# Recognizing a helical surface on a hemerythrin domain

A largely nonpolar protein surface poses a problem of specificity: hydrophobic side chains can pack against it in many ways, yet a binder must settle on one. The target here, a hemerythrin domain-containing protein from Actinomycetes, offered such a surface, interspersed with charged residues, to a three-helix minibinder of 65 residues.

Target sequence: MTDAAEKDVISLLRDQHQRIRGLFDDVSGASTTESKQVLFDELRRLLAVHETAEEMVTHPRARMADGNAVVDSLLAEEHEAKEMLADLDGMDVSDAGFDAKLATLRSAVLAHAEHEELEEFPLLRSSNDEQSLELMAKAVRAAEAIAPTHPHPRAGESLITNAALGPIASVVDRTRDAVRAVLG

Starting binder: MTREELRKKVKETRKELLSEVKDPDMKEILIILFNALLERWDEYSDEDIKEMLVKMIIKVKEKNQ

A model of the two together, with the target as the first chain:
Amino acid sequence: MTDAAEKDVISLLRDQHQRIRGLFDDVSGASTTESKQVLFDELRRLLAVHETAEEMVTHPRARMADGNAVVDSLLAEEHEAKEMLADLDGMDVSDAGFDAKLATLRSAVLAHAEHEELEEFPLLRSSNDEQSLELMAKAVRAAEAIAPTHPHPRAGESLITNAALGPIASVVDRTRDAVRAVLG
Amino acid sequence: MTREELRKKVKETRKELLSEVKDPDMKEILIILFNALLERWDEYSDEDIKEMLVKMIIKVKEKNQ
């Protein structure tokens, strides 16, 4: 099989960029307000965890490969996208203007993803061997697993997550409460 | 809890988790994540930091079982 099938960080992030593109289209094409809200909650979650993982893992590594100017530009784009996403998150998905703001966010996010693929990914590929790229993929997945999602879990987001992780979610909640008591 | 106390607890949690993990890849991943959190400290709220810590502890405990 190809080296891409062995889960290097570049293959992983490209796949996530395609999933993000698909979710934008799914939100725009949703046939009910309820399904639109569920799809938007998933898009918000994926964007948030994807960007956190890049900030924690891949951008620092790109800086080490003489990529400071590229990363500075990418972080500015990410900041602007976060502000657009926060605006949308404060709206009802049925609000007038939601679709127009979503389209503006889509353009910014997809241009940003292309910028990473054209300018950042070559820095990662040229400065890291295959084992390092594979470790980076694992680190990205771990960063995504711990990343803050939006501060207010919605019922639709809960339905996606809790339906898939019912008993596991209950165990995790009790563990989190115990750990939070120790940390707080 | 003050941000200084929270930062101290983050560093203590890092030490505890690294002492519990045996897998070399997981150790390196934890080092990367904790270093990034501490380096970018001013970019995260107390709530974000606490959430990230709890999730990290849960992930390590699930793997170690």
């Amino acid at each position: 099989m190809t080296d891409a099938a062995e889960k290097d960080v570049i293959s992983l992030l490209r796949d996530q960029h395609q999933r993000i593109r698909g979710l934008f289209d799914d939100v725009s094409g949703a046939s009910t307000t309820e399904s639109k809200q569920v799809l938007f909650d998933e898009l918000r979650r994926l964007l948030a965890v994807h960007e956190t993982a890049e900030e924690m893992v891949t951008h620092p590594r790109a800086r080490m490969a003489d990529g400071n100017a590229v990363v500075d530009s990418l972080l500015a784009e990410e900041h602007e996208a976060k502000e657009m996403l926060a605006d949308l998150d404060g709206m009802d998905v049925s609000d007038a203007g939601f679709d127009a703001k979503l389209a503006t966010l889509r353009s910014a996010v997809l241009a940003h993803a292309e910028h990473e693929e054209l300018e950042e990914f070559p820095l990662l590929r040229s400065s890291n061997d295959e084992q390092s790229l594979e470790l980076m993929a694992k680190a990205v997945r771990a960063a995504e697993a711990i990343a803050p999602t939006h501060p207010h879990p919605r019922a639709g987001e809960s339905l996606i997550t809790n339906a898939a992780l019912g008993p596991i979610a209950s165990v995790v909640d009790r563990t989190r409460d115990a750990v939070r008591a120790v940390l707080g | 809890m003050t941000r200084e106390e929270l930062r101290k607890k983050v560093k203590e949690t890092r030490k505890e988790l690294l002492s519990e993990v045996k897998d070399p890849d997981m150790k390196e991943i934890l080092i990367i994540l904790f270093n990034a959190l501490l380096e970018r400290w001013d970019e995260y709220s107390d709530e974000d930091i606490k959430e990230m810590l709890v999730k990290m502890i849960i992930k390590v405990k699930e793997k170690n079982q």

None of these binders was made or tested; all structures and binding effects were computed.

Initially, binder helix 2 lay against target Met56 and the stretch from Leu135 to Ala143, forming salt bridges to Glu55 and Lys138. Helix 3 covered target Ala142, Ile146 and Pro148.

## The face formed by helices 2 and 3

The first variant, E39Y/K59M, improved predicted binding over the start and was carried forward. Binder position 39 had no steady contact before or after, while Met59 packed against target Ala142 as lysine had. An uncharged chain may have suited that methyl group better. The pose also shifted, relieving a like-charge approach between binder Glu43 and target Glu55.

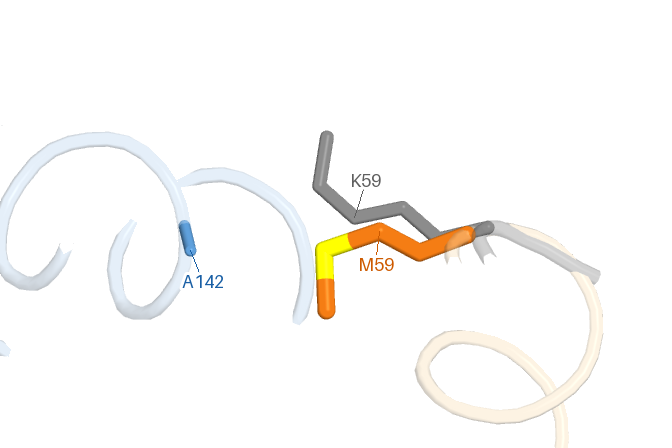
K59M beside target Ala142, with the old binder laid onto the new pose, the old side chain gray, the new one orange and the target blue. Throughout, dashed lines are the polar contacts of just the one model drawn; some don't hold up in repeat predictions, and the text doesn't count them.

I31P/A36G/M56L was judged likely to benefit binding and became the best design so far. Binder position 31 stayed off the target, Gly36 only grazed target Met56 where alanine had packed, and Leu56 kept the contact with target Ile146. Removing a methyl group may have let helix 2 settle differently, although no mutation was isolated. Binder Ile32 gained target Ala139, and binder Leu17 reached target Ile168.

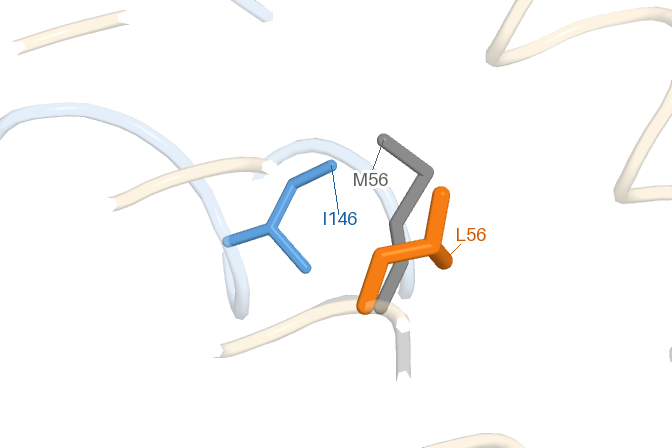
M56L in the binder, next to target Ile146.

The model suggested that Y39F/K50E/M59N left affinity lower than before, and it was set aside. Phenylalanine lacked the hydroxyl for the hydrogen bond that binder Tyr39 by now made to target Arg63. Binder Glu50 lost lysine's packing against target Thr161, Ala164 and Leu165, and the short, polar Asn59 left target Ala142, merely brushing Ala145.

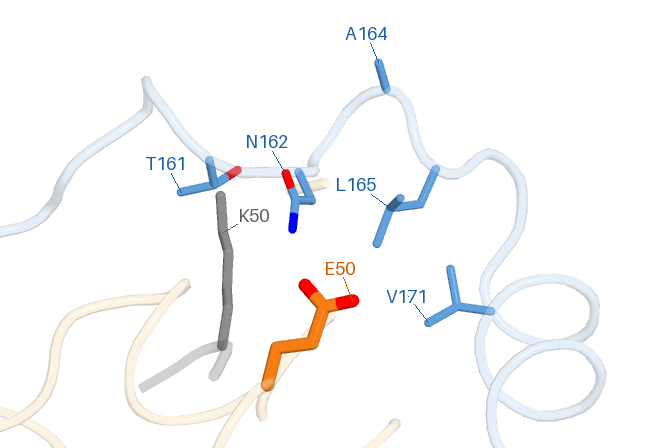
K50E with target Thr161, Ala164 and Leu165.

## Around target Ile168 and Val172

The predicted result for D48E/K50L/L53F was a loss of binding. The longer Glu48 kept target Pro148, reached His152 and formed a salt bridge with Lys82. Binder Leu50 traded lysine's partners for target Ile168, and Phe53 met target Val172 where leucine had skimmed Ala164. Binder Glu16 and Leu17 lost Ile168, so the new contacts may have come at the expense of a better arrangement.

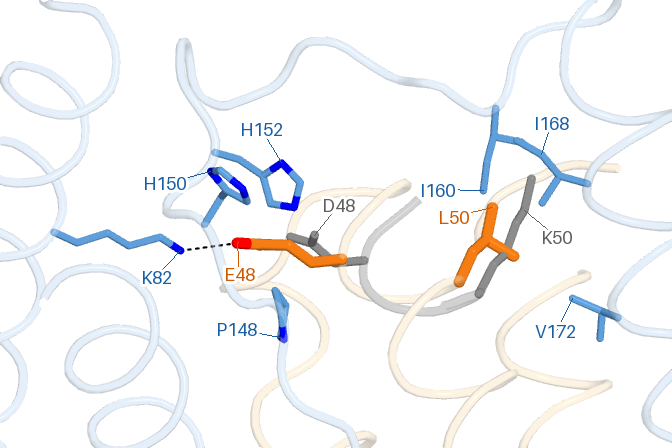
D48E/K50L with target Lys82, Pro148, His152 and Ile168, the old binder laid onto the new pose.

E20R/L37Q produced far looser predicted binding than the best design so far. Binder Arg20 gave up glutamate's packing against target Ile168. Gln37, replacing a leucine that scarcely reached target Met56, packed against target Ile146 and hydrogen-bonded to its backbone. That bond belonged to a different pose and apparently did not repay the rearrangement.

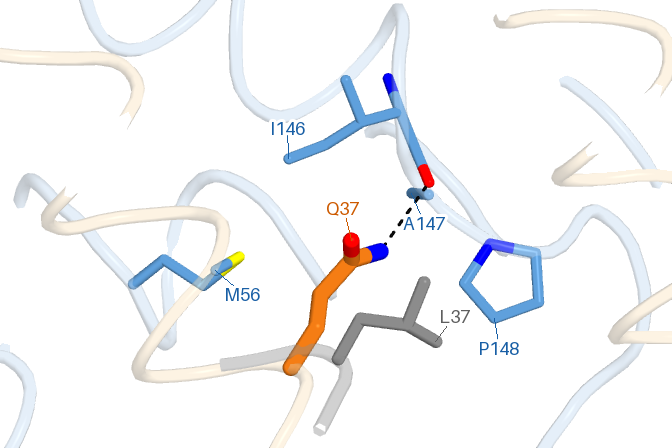
L37Q with target Met56 and Ile146, the old binder laid onto the new pose.

With E20Q/L53F, computed binding weakened. Binder position 20 moved from target Ile168 to Val172, and position 53 from the edge of target Ala164 to Val182. Both Phe53 variants drew helix 1 residues off Ile168, suggesting that the ring was hard to accommodate.

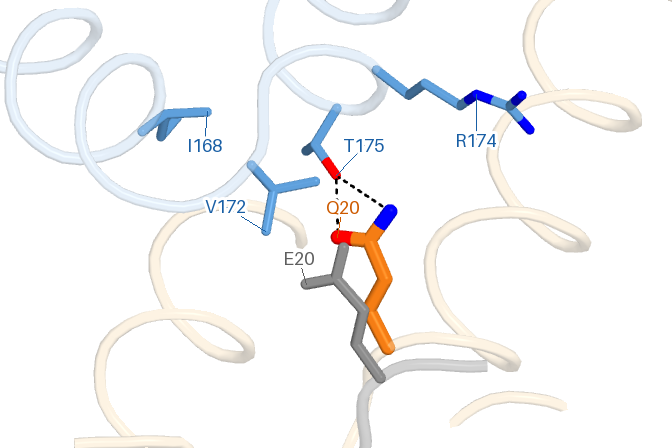
E20Q with target Ile168 and Val172.

## The flanking contacts

M1K/D25E/Y44S was judged likely to be neutral for binding and was not retained. Binder Glu25 preserved aspartate's packing and salt bridge with target Lys138. Binder positions 1 and 44 let go of target Leu165 and Thr52 respectively, so those contacts seemed dispensable or were offset elsewhere.

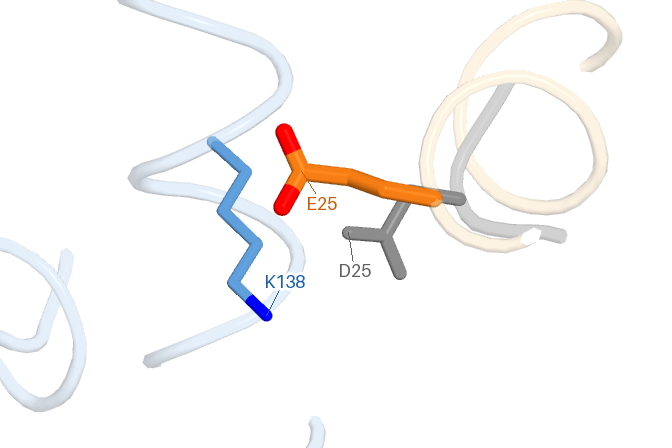
D25E beside target Lys138.

The model suggested that E16W/L17M/K50R left affinity about where it was, and the best design so far stood. Binder Trp16 exchanged target Ile168 for Ala178, Met17 lost Ile168 without a replacement, and Arg50 left lysine's patch for target Leu183. New packing may have balanced the old.

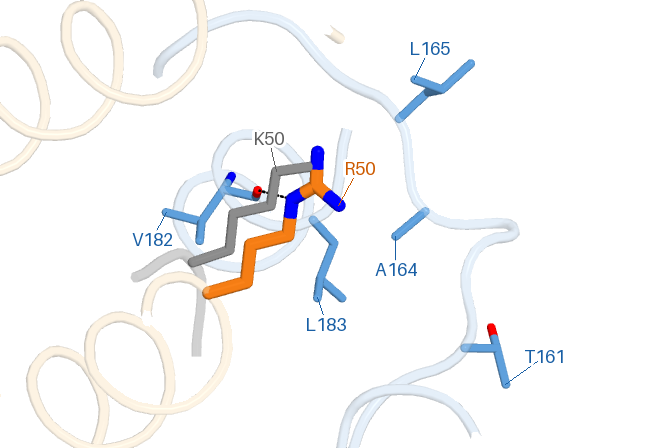
K50R with target Thr161, Ala164, Leu165 and Leu183.

## Around target Ile146

The prediction for Y39D/L56A was essentially no change in binding, and it was not adopted. Binder Asp39 lost the hydrogen bond to target Arg63, and the small Ala56 hardly reached target Ile146. Binder Leu33 picked up target Ala142 and Ile146, perhaps compensating.

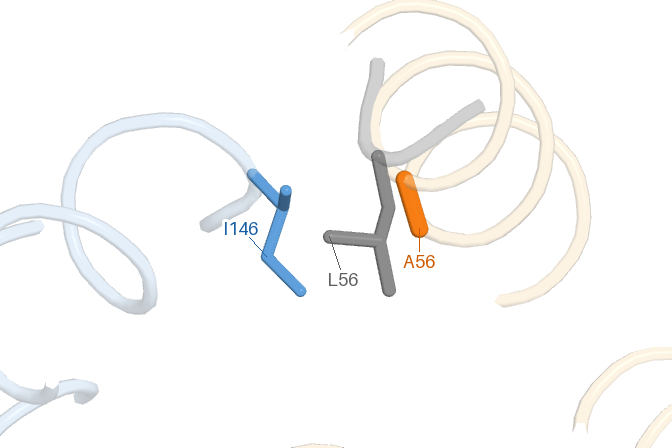
L56A beside target Ile146.

M52W/L56M produced looser modelled binding than the best design so far. Binder Trp52 held target Met56 and Ile146 but lost Pro148, while the binder's restored Met56 stayed against Ile146. A rigid indole may have followed this surface less well than flexible methionine.

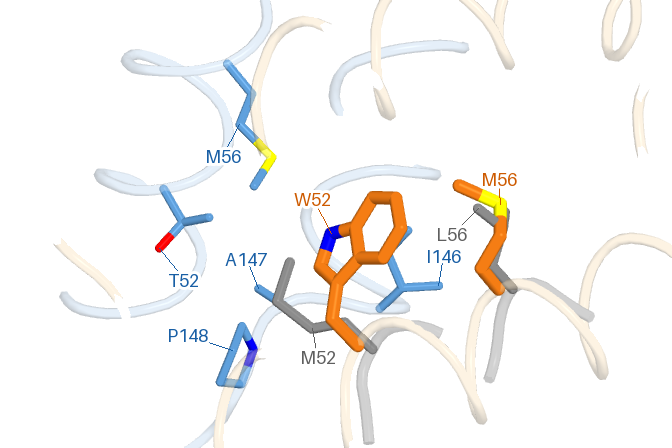
M52W/L56M with target Met56, Ile146 and Pro148.

For E28I/K55Y, predicted binding was weakened. Binder Ile28 still lay against target Leu135, and Tyr55 against target Ile146, so these contacts did not explain the result. The shifted pose brought binder Arg40 near the like-charged target Lys82, a possible cost, though a neutral variant had shared it.

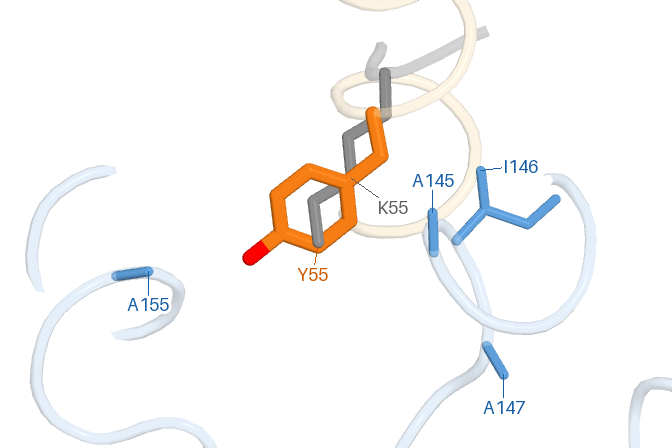
K55Y with target Ala145, Ile146 and Ala147.

## Helix 2 against target Met56 and Val57

D25Y/G36V was judged likely to be severely detrimental to binding. No reliable pose emerged, so the new contacts could not be assigned. Tyrosine removed the charge that had paired with target Lys138, and valine added branched bulk near target Met56; either could have mattered.

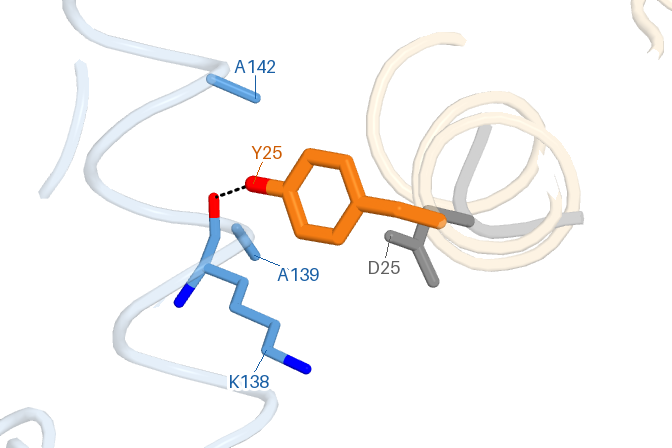
D25Y with target Lys138, Ala139 and Ala142.

The model suggested that G36A/Y44L/M59N left affinity far lower than before. Binder Ala36 regained packing against target Met56, but Leu44 lost target Thr52 and Asn59 lost target Ala142. Asparagine at 59 had now appeared in two weakened variants, consistent with a poor match between an amide and that nonpolar spot.

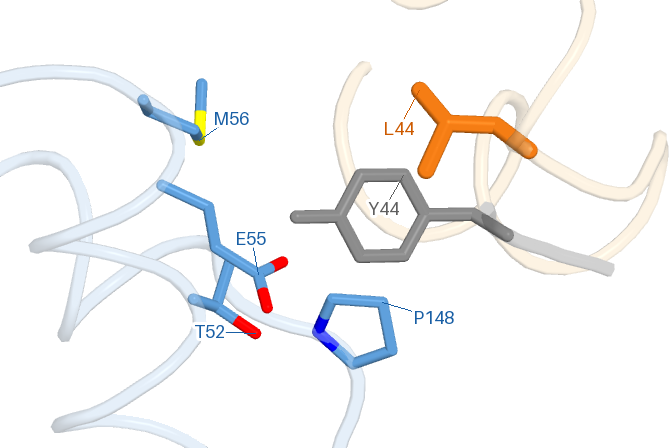
Y44L with target Thr52, Glu55, Met56 and Pro148.

The predicted result for E16Q/G36L/M59L was a large loss of binding. Binder Gln16 left target Ile168, Leu59 kept target Ala142, and Leu36 packed against target Met56 and Ile168. Binder Ile32 meanwhile lost target Val57. Every replacement of Gly36 accompanied a large predicted loss, suggesting that a side chain there disturbed the seating of helix 2, although none was tried alone.

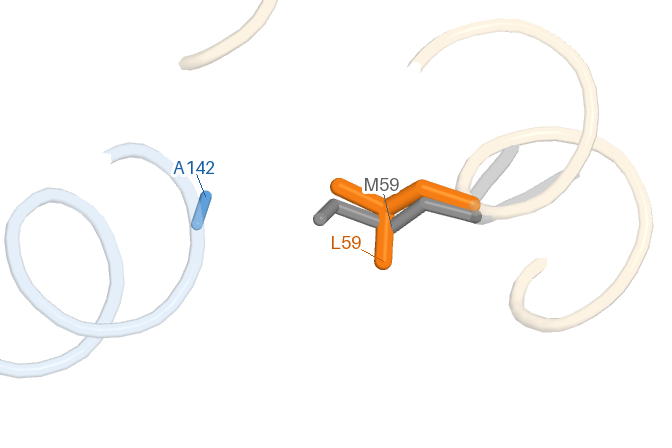
M59L beside target Ala142, the old binder laid onto the new pose.

I32G/L53R produced far looser computed binding than the best design so far. Binder Gly32 surrendered isoleucine's packing against target Val57 and Ala139 and only grazed Met56. Binder Arg53 found no steady partner where leucine had brushed target Ala164. Lost nonpolar surface, a more flexible helix and the new charge were all plausible costs.

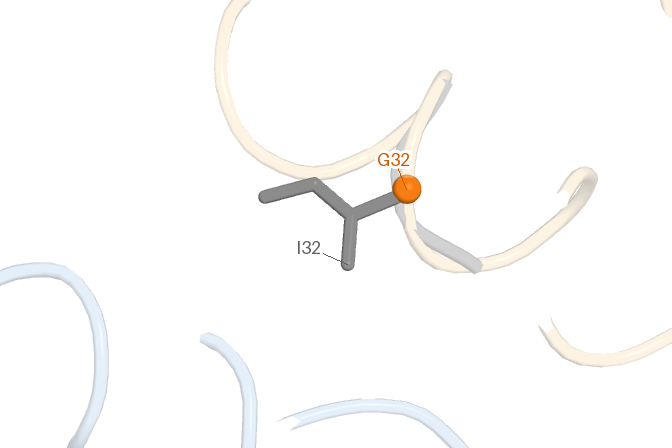
I32G, the old binder laid onto the new pose, with no target residue near enough to draw.

With I32V/S45L/K55M, predicted binding weakened. Binder Val32, a carbon shorter, kept target Val57 but lost Ala139. Binder Leu45 and Met55 retained target Pro153 and Ile146 respectively. Both variants at position 32 fitted the inference that isoleucine's reach was useful.

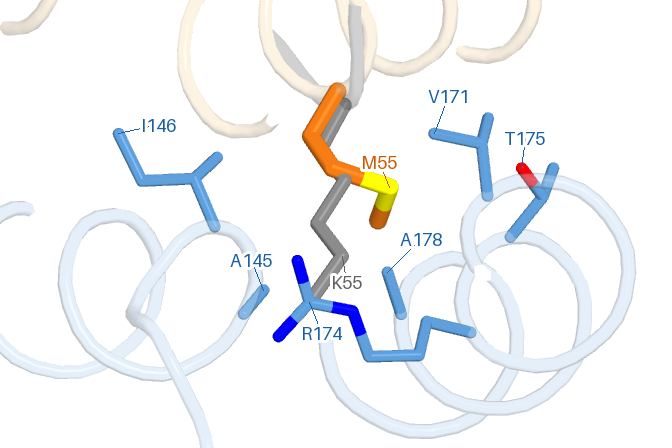
K55M with target Ala145 and Ile146, the old binder laid onto the new pose.

## The interface as a whole

The best design overall was the second variant, which carried I31P/A36G/E39Y/M56L/K59M. It was predicted to bind better than the start, with a confidently modelled interface.

Final binder: MTREELRKKVKETRKELLSEVKDPDMKEILPILFNGLLYRWDEYSDEDIKEMLVKLIIMVKEKNQ

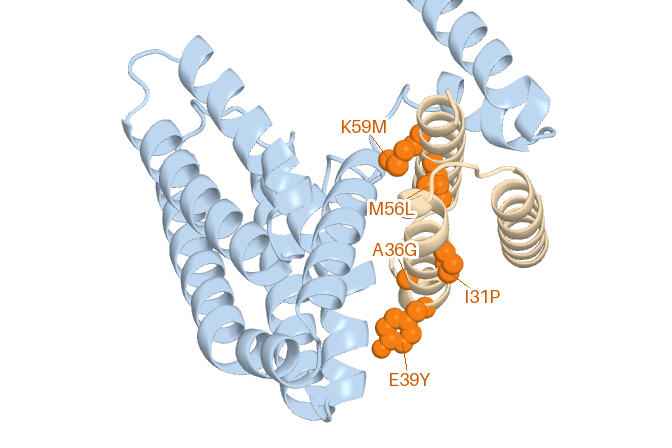
The final complex, with the target pale blue, the binder pale orange and side chains that differ from the start as orange spheres.

The predictions favored an aliphatic center flanked by salt bridges, although each positional preference was inferred from grouped mutations. On binder helix 2, that meant glycine at 36, an isoleucine-sized chain at 32 spanning target Val57 and Ala139, and Leu33 against target Met56. An acid at 25 paired with target Lys138, and Arg40 with target Glu55. On helix 3, they favored flexible Met52 over target Met56, Ile146 and Pro148, methionine at 59 against target Ala142, and long basic chains at 50 and 55. Binder Val54 and Ile57, never varied, covered the nonpolar surface around target Val171.

Binder positions 1, 16, 17, 39, 44 and 56 each tolerated a change in at least one variant. The predictions disfavored variants that added a side chain at 36, shortened 32, replaced Glu20, or placed glutamine at 37, asparagine at 59, or a ring or charge at 53, even when new contacts appeared.